The target is a BON domain-containing protein from unclassified Planctomycetaceae.

Target sequence: MHQTTWPIERKVSSIPHRGTGPLFSSAEELAEQIKSKIKRVTQGRVRNLDVFLTGTHVVIEGFCSSFHPFQLAQHAAMEATDDLMVDNQIDVGLS

Starting nanobody, numbered sequentially along the chain: QVQLVESGGGLVQAGGSLRLSCTASGYTEWISRQAWYRQAPGKERELVAAIRRNGRKYYADSVKGRFTISRDNTKNTVSLQMDSLKPEDTAVYYCNAYTRDRWSDDSIEFWGQGTQVTVSS

Computed backbone of the complex, before any changes:
Amino acid sequence: MHQTTWPIERKVSSIPHRGTGPLFSSAEELAEQIKSKIKRVTQGRVRNLDVFLTGTHVVIEGFCSSFHPFQLAQHAAMEATDDLMVDNQIDVGLS
Amino acid sequence: QVQLVESGGGLVQAGGSLRLSCTASGYTEWISRQAWYRQAPGKERELVAAIRRNGRKYYADSVKGRFTISRDNTKNTVSLQMDSLKPEDTAVYYCNAYTRDRWSDDSIEFWGQGTQVTVSS
Repeated sequence: MHQTTWPIERKVSSIPHRGTGPLFSSAEELAEQIKSKIKRVTQGRVRNLDVFLTGTHVVIEGFCSSFHPFQLAQHAAMEATDDLMVDNQIDVGLS
Repeated sequence: QVQLVESGGGLVQAGGSLRLSCTASGYTEWISRQAWYRQAPGKERELVAAIRRNGRKYYADSVKGRFTISRDNTKNTVSLQMDSLKPEDTAVYYCNAYTRDRWSDDSIEFWGQGTQVTVSS
């Protein structure tokens, strides 16, 4: 790794899986899966993307310059969850 | 590069109150979300409350109306006021910060060490 000391501090939405205590939850794993799917389908057009679960909702935050990535993110989250409502808080038109 | 220190945990009777505090230090200007999670023995860690940089707040359904998250940006402190506590609220409570990487669109999480909250019946 070139720019940074260690992967845990630069690009981790969750802590390593073993030896660091009770770091897993199914909700956190699902949030990461949804975040990854949104990144793929929007081709990275949602900036500062953040996905987390509140127990009843999947919350999506970020910003993008047009409505299409907003719609793609909505659809991706809805496909990824059976029982959760999608709370899409992506700001559209911020640059 | 962000350090989180929790305080305020302890033992309390059901129906009582506690206030947790989490002070962030280091390179804090890129923090976009701060949150409290909890983990009870034998259970998965779950979100309790979150506050965004823009002030929007989120709560788990199990704590709505009883818990209040707040932030003092001048002191880099996020607090969780916990009222009407129940034995089911017994857990280790963790402070969490979600930051942007300065050079990429990726995000980094930081966690505190946790503080025990025990609610006795």

All structures and binding outcomes here come from computation, and none has been measured.

The first step, D101Y+D105Y+F110Q, leaves the nanobody a far weaker predicted binder than the parent sequence (the best design so far, here the starting one). In the parent, binder D105 in CDR3 rests against target R47 and hydrogen-bonds to the backbone of target N48, while binder D101 and F110 make no lasting contact. The variant cannot be placed reliably on the target. Losing the aspartate beside a basic residue is a plausible cause, but the substitutions are not tested separately. The parent stays.

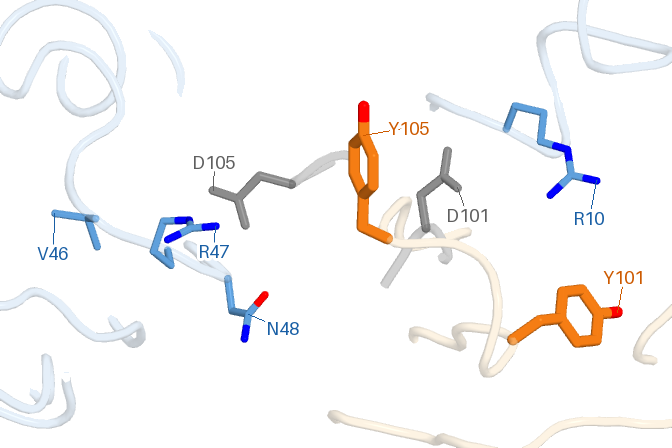
Binder D105Y and D101Y, overlaid on the parent's pose near target R10, V46, R47 and N48, with old side chains gray, new ones orange and target residues blue. These views use one predicted model apiece and draw its polar contacts as dashes; the text counts only contacts that most of the models share.

Next to the parent sequence, the R52L variant is predicted to bind the target better. The CDR2 arginine forms a salt bridge with target E61, whereas leucine lies against target F52, E61 and Q89. The binder repositions: its A50 reaches target F52, its R56 pairs with target D87, and its Y58 switches its hydrogen bond from target E61 to D87. A nonpolar side chain beside the aromatic ring, together with these new contacts, seems to outweigh the lost salt bridge. R52L is carried forward.

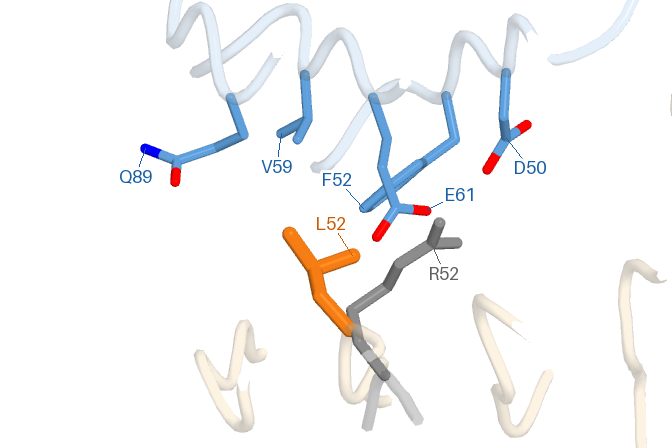
Binder R52L with target D50, F52, V59, E61 and Q89.

A50M, when compared with the parent sequence, produces much looser predicted binding. Both alanine and methionine at this CDR2 position touch target F52. With methionine, binder R56 gains a hydrogen bond to target Q89, but binder L47, L52 and Y58 lose their packing against target F52, Q89 and D87, respectively. The longer side chain probably crowds a close-fitting patch, and alanine is kept.

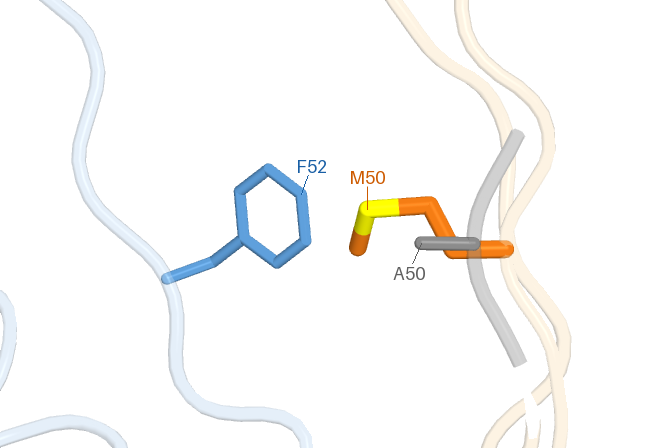
Binder A50M with target F52.

Benchmarked against the parent sequence, the R33I variant ranks far lower for predicted binding. Binder R33 in CDR1 both forms a salt bridge with target D50 and leans on target F52. Isoleucine offers a nonpolar surface but neither the charge nor the reach, which may be why no dependable bound structure emerges. The substitution is dropped.

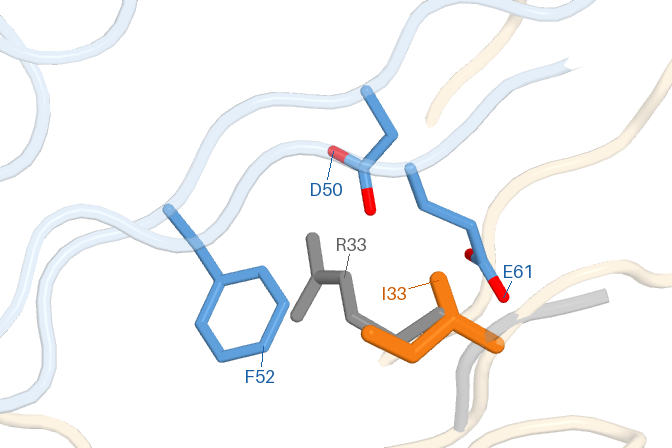
Binder R33I, overlaid on the parent's pose, with target D50, F52 and E61.

The computed result for L52F+I108E+F110Y is weaker binding to the target. Phenylalanine at binder position 52 still meets target F52 and E61 but trades Q89 for V59. In CDR3, light contacts of binder I108 with target E9 and R10 disappear, as does that of binder F110 with target E9. In the altered pose, binder R100 gains a salt bridge to target E61, while binder Y58 leaves target F52 and touches H57. The larger ring may disturb the CDR2 fit, though the CDR3 changes could also be responsible. None is kept.

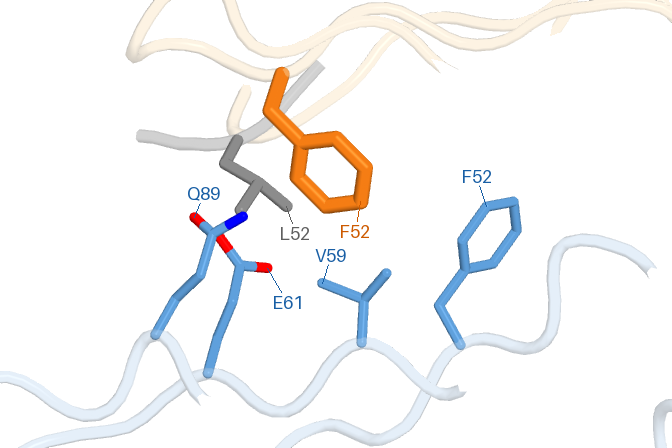
Binder L52F with target F52, V59, E61 and Q89.

Incorporating R33Y+I108K+F110D is expected to reduce affinity sharply. The variant has no trustworthy placement on the target. Tyrosine cannot reproduce the salt bridge from binder R33 to target D50, and the CDR3 substitutions put charges where nonpolar residues touched the target around E9. Since R33I alone does similar harm, losing the arginine may be explanation enough. The parent is unchanged.

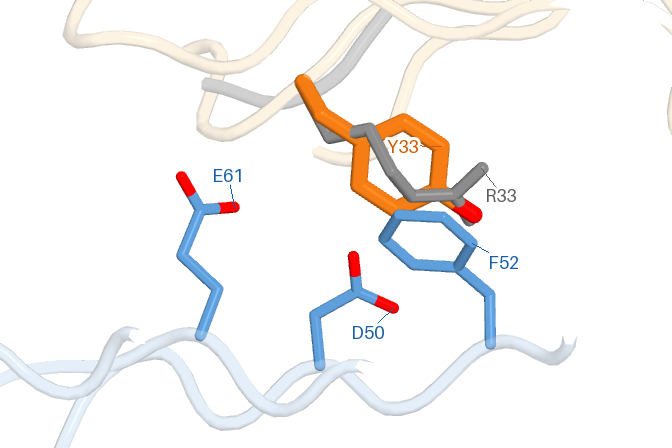
Binder R33Y, overlaid on the parent's pose, with target D50, F52 and E61.

Y98R leaves the nanobody a stronger predicted binder. The CDR3 tyrosine only sits against target D50; arginine keeps that contact and adds a salt bridge, although it comes close to the like-charged target K35. As the binder resettles, its D105 gains a salt bridge to target R47 and a main-chain hydrogen bond with target L49, and its D106 pairs with target K35. Better charge matching along CDR3 likely outweighs the repulsion. This variant becomes the parent sequence.

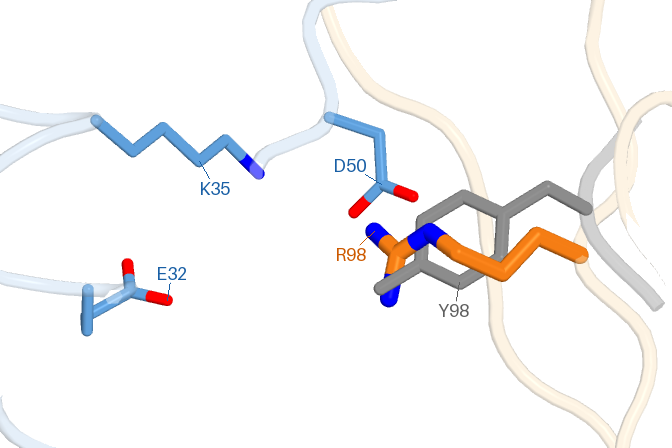
Binder Y98R with target E32, K35 and D50.

Relative to the new parent, the R33L+D105W+D106Q variant is modelled to bind far worse. It removes the charges that pair binder R33 with target D50, binder D105 with target R47, and binder D106 with target K35 and K39. No reliable complex is found. The combined loss of charge pairing is a likely cause, but each substitution's share is unknown, and all are discarded.

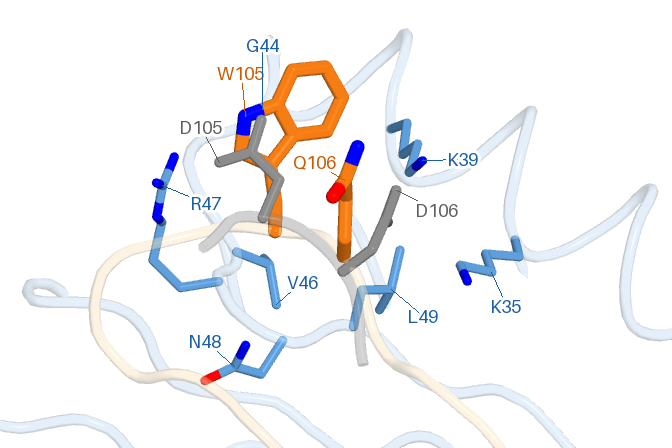
Binder D105W and D106Q, overlaid on the parent's pose, with target K35, K39, R47, N48 and their neighbours.

R33V produces looser predicted binding than the parent sequence. Valine keeps the contact with target F52 but loses the salt bridge to target D50. The binder moves, so that its S32 hydrogen-bonds to target E61 and its R98 reaches target F52, while its L47 and L52 come away from that ring. Arginine again appears to matter for its charge as well as its packing, and it stays. The contacts do not explain why valine costs less than isoleucine did in an earlier parent.

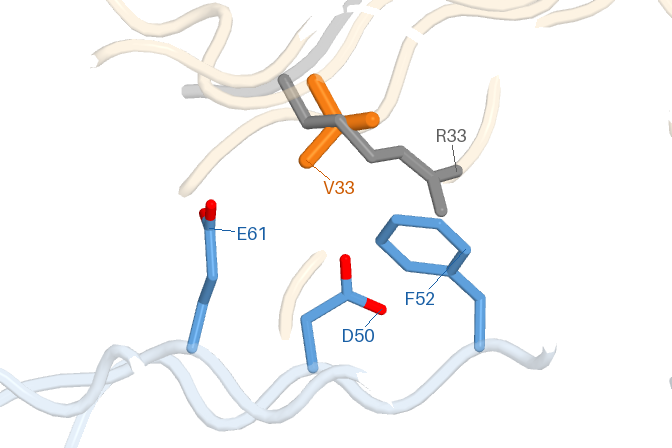
Binder R33V with target D50, F52 and E61.

Set against the parent sequence, the W30G+R33V+D105S variant ranks lower for predicted binding. Glycine removes the CDR1 contact with target W6, and valine again gives up target D50. Serine preserves the main-chain hydrogen bonds to target N48 and L49 but not the salt bridge to R47. In the adjusted pose, binder S107 meets target D50 and binder R98 moves clear of target K35. R33V is unfavorable by itself, so this step says little about its companions. The parent stays.

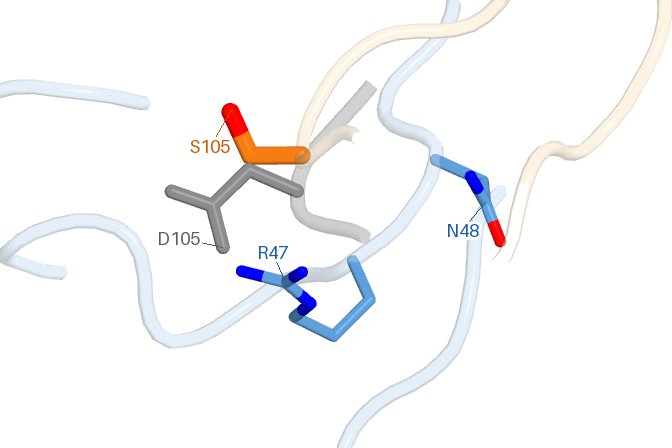
Binder D105S with target R47 and N48.

For S32N, computed binding to the target is essentially unaltered. Serine and asparagine at this CDR1 position both just graze target E61, so swapping one small polar group for another probably changes little. Binder R33 gains a salt bridge to target E61 and framework Y94 touches target P16, without a clear benefit. Serine is retained.

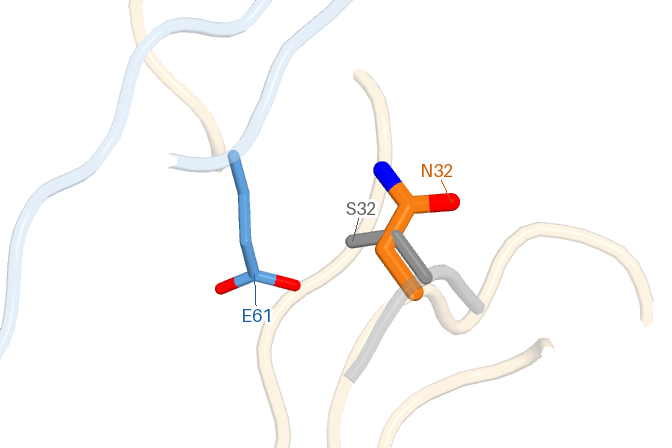
Binder S32N with target E61.

Introducing D105G is predicted to reduce affinity. Glycine keeps the main-chain hydrogen bond with target N48 but loses the one with L49 and the salt bridge to R47. The binder also moves, and its D106 no longer pairs with target K35. The aspartate's charge probably helps on this basic stretch, and glycine's flexibility may loosen the loop further. D105 stays.

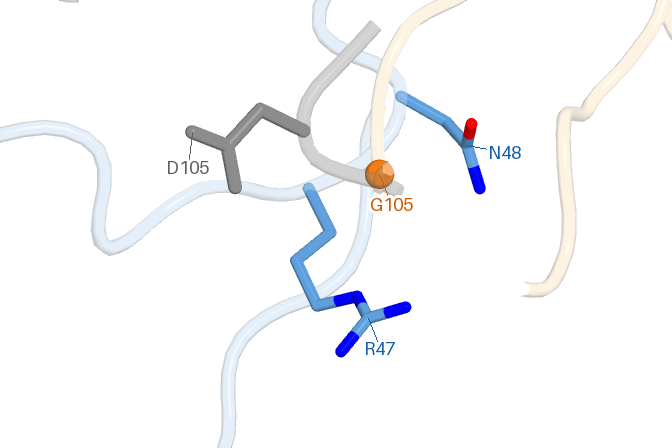
Binder D105G with target R47 and N48.

S104P leaves the nanobody a much weaker predicted binder. In the parent, the backbone of binder S104 hydrogen-bonds to target N48, and with proline no convincing bound arrangement is obtained. Proline lacks an amide hydrogen and restricts backbone angles, either of which could upset the way CDR3 runs alongside this target loop. It is not adopted.

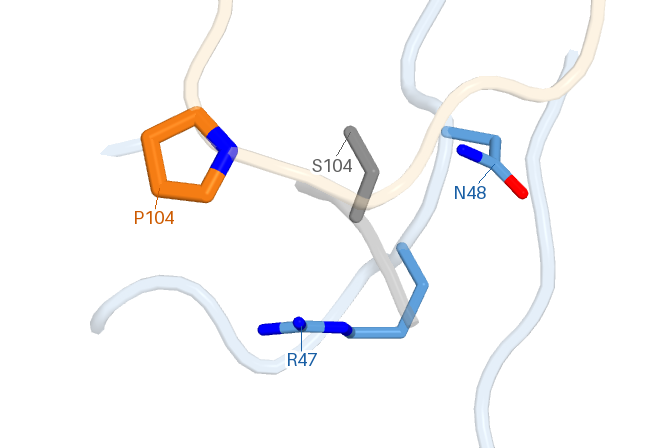
Binder S104P, overlaid on the parent's pose, with target R47 and N48.

Next to the parent sequence, the L52H variant is expected to bind far worse. Binder L52 touches target F52, E61 and Q89, but histidine retains only E61. Binder A50 also loses target F52 and binder Y58 loses its packing against target D87, while binder R33 gains a salt bridge to target E61. Taken with the arginine and phenylalanine variants, this suggests that the position suits a moderately sized aliphatic side chain. Leucine is kept.

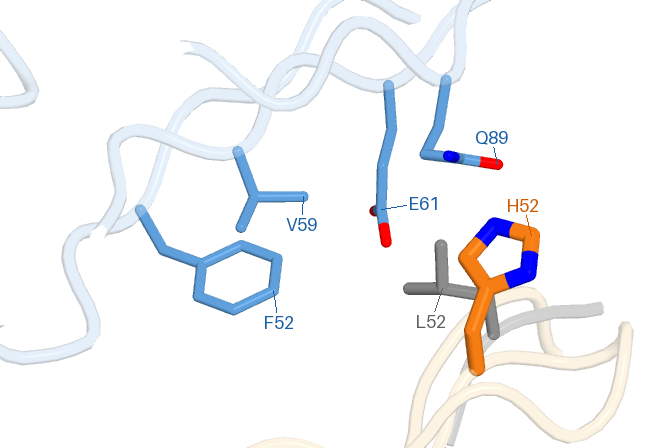
Binder L52H with target F52, V59, E61 and Q89.

Q34M+S104G+E109K, compared with the parent sequence, produces tighter predicted binding. Binder position 34 in CDR1 has no persistent target contact before or after. G104 still bonds to target N48, now main chain to main chain. Binder E109 had no stable partner, whereas K109 forms salt bridges with target E32 and D50, and in the new pose binder R33 also pairs with target E61. Reversing a charge near these acidic residues is an appealing explanation, but no variant isolates it. All three substitutions are carried forward.

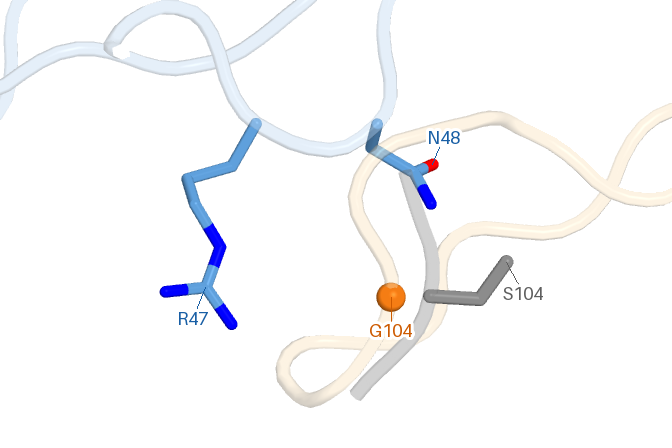
Binder S104G with target R47 and N48.

Benchmarked against this parent, the Y58W variant ranks much lower for predicted binding. Tryptophan in CDR2 covers the same target residues as tyrosine, F52, T54, V59 and D87, but the hydrogen bond to D87 is gone. Binder L52 also loses contact with target F52 and Q89. The tyrosine hydroxyl probably matters, and the bulkier ring may displace its neighbour. Y58 stays.

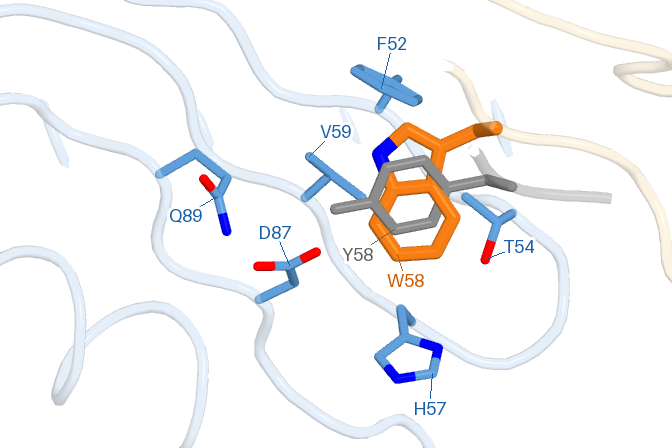
Binder Y58W with target F52, T54, H57, V59, D87 and Q89.

The computed outcome for S107R is weaker binding. The CDR3 serine lightly brushes target N48, L49 and D50, while arginine only skims target K35. A positive charge beside that lysine may be unfavorable, although such faint contacts do not settle the cause. The substitution is dropped.

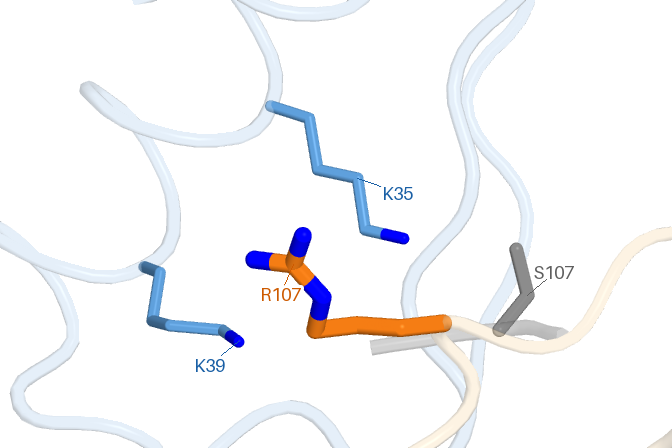
Binder S107R, with the parent overlaid on the variant's pose, beside target K35 and K39.

Incorporating W103D is not expected to alter affinity appreciably. Binder W103 in CDR3 hydrogen-bonds to target R47 through its backbone, whereas aspartate makes only marginal contact with R47 and forms no salt bridge. The tryptophan ring seems to contribute little, and an acid near the arginine brings no evident gain. The parent is retained.

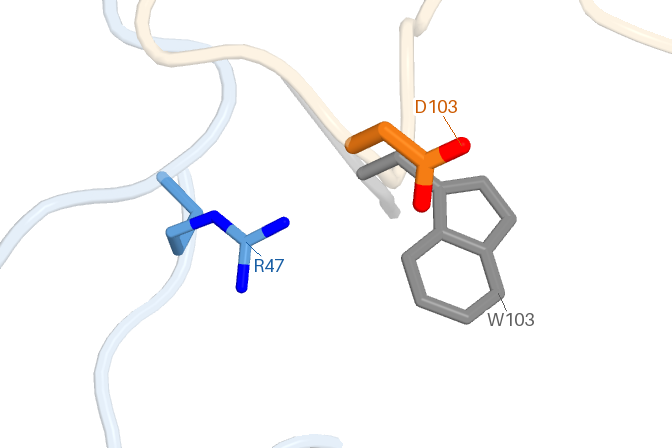
Binder W103D with target R47.

The best design overall carries Q34M+R52L+Y98R+S104G+E109K. Its predicted binding is far better than that of the starting nanobody, and its modelled interface is moderately confident.

Final sequence: QVQLVESGGGLVQAGGSLRLSCTASGYTEWISRMAWYRQAPGKERELVAAILRNGRKYYADSVKGRFTISRDNTKNTVSLQMDSLKPEDTAVYYCNARTRDRWGDDSIKFWGQGTQVTVSS

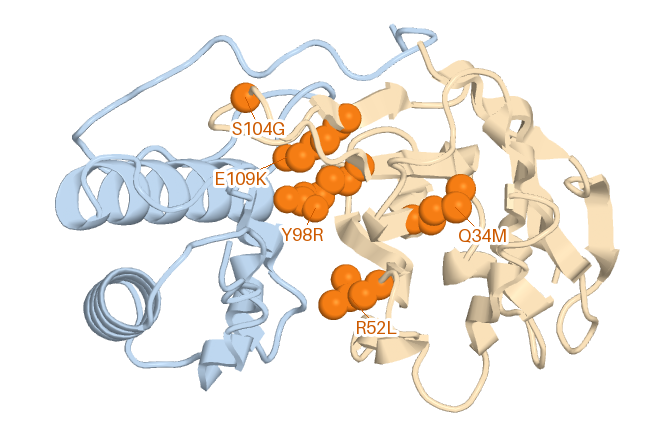
The whole final complex, with the target pale blue, the binder pale orange and the side chains that differ from the start as orange spheres.

The predictions favor a close-fitting patch around target F52, made by binder L47, A50, L52 and Y58. Position 50 does best small, 52 aliphatic, and 58 as a tyrosine that can hydrogen-bond to target D87, which binder R56 also engages. Methionine at 50, histidine at 52 and tryptophan at 58 are all best avoided.

Beside this patch, the acidic target residues favor long, positive side chains. Binder R33 and R98 pair with target D50 and E61, and K109, whose separate effect is untested, pairs with target E32 and D50. Every variant lacking R33 has weaker predicted binding. Positive charge is not useful everywhere, however: arginine is disfavored at binder positions 52 and 107.

Along target R47 to L49, the predictions favor backbone hydrogen bonds from binder positions 103 to 106, with no proline at 104. Aspartates suit positions 105 and 106 near the target's basic residues, though only D106 shows a salt bridge in the final model, to target K39, and it is never changed alone. Framework E44 and R45 contact target S25, S26 and E28 but are untested, while binder positions 32 and 103 tolerate the substitutions tried.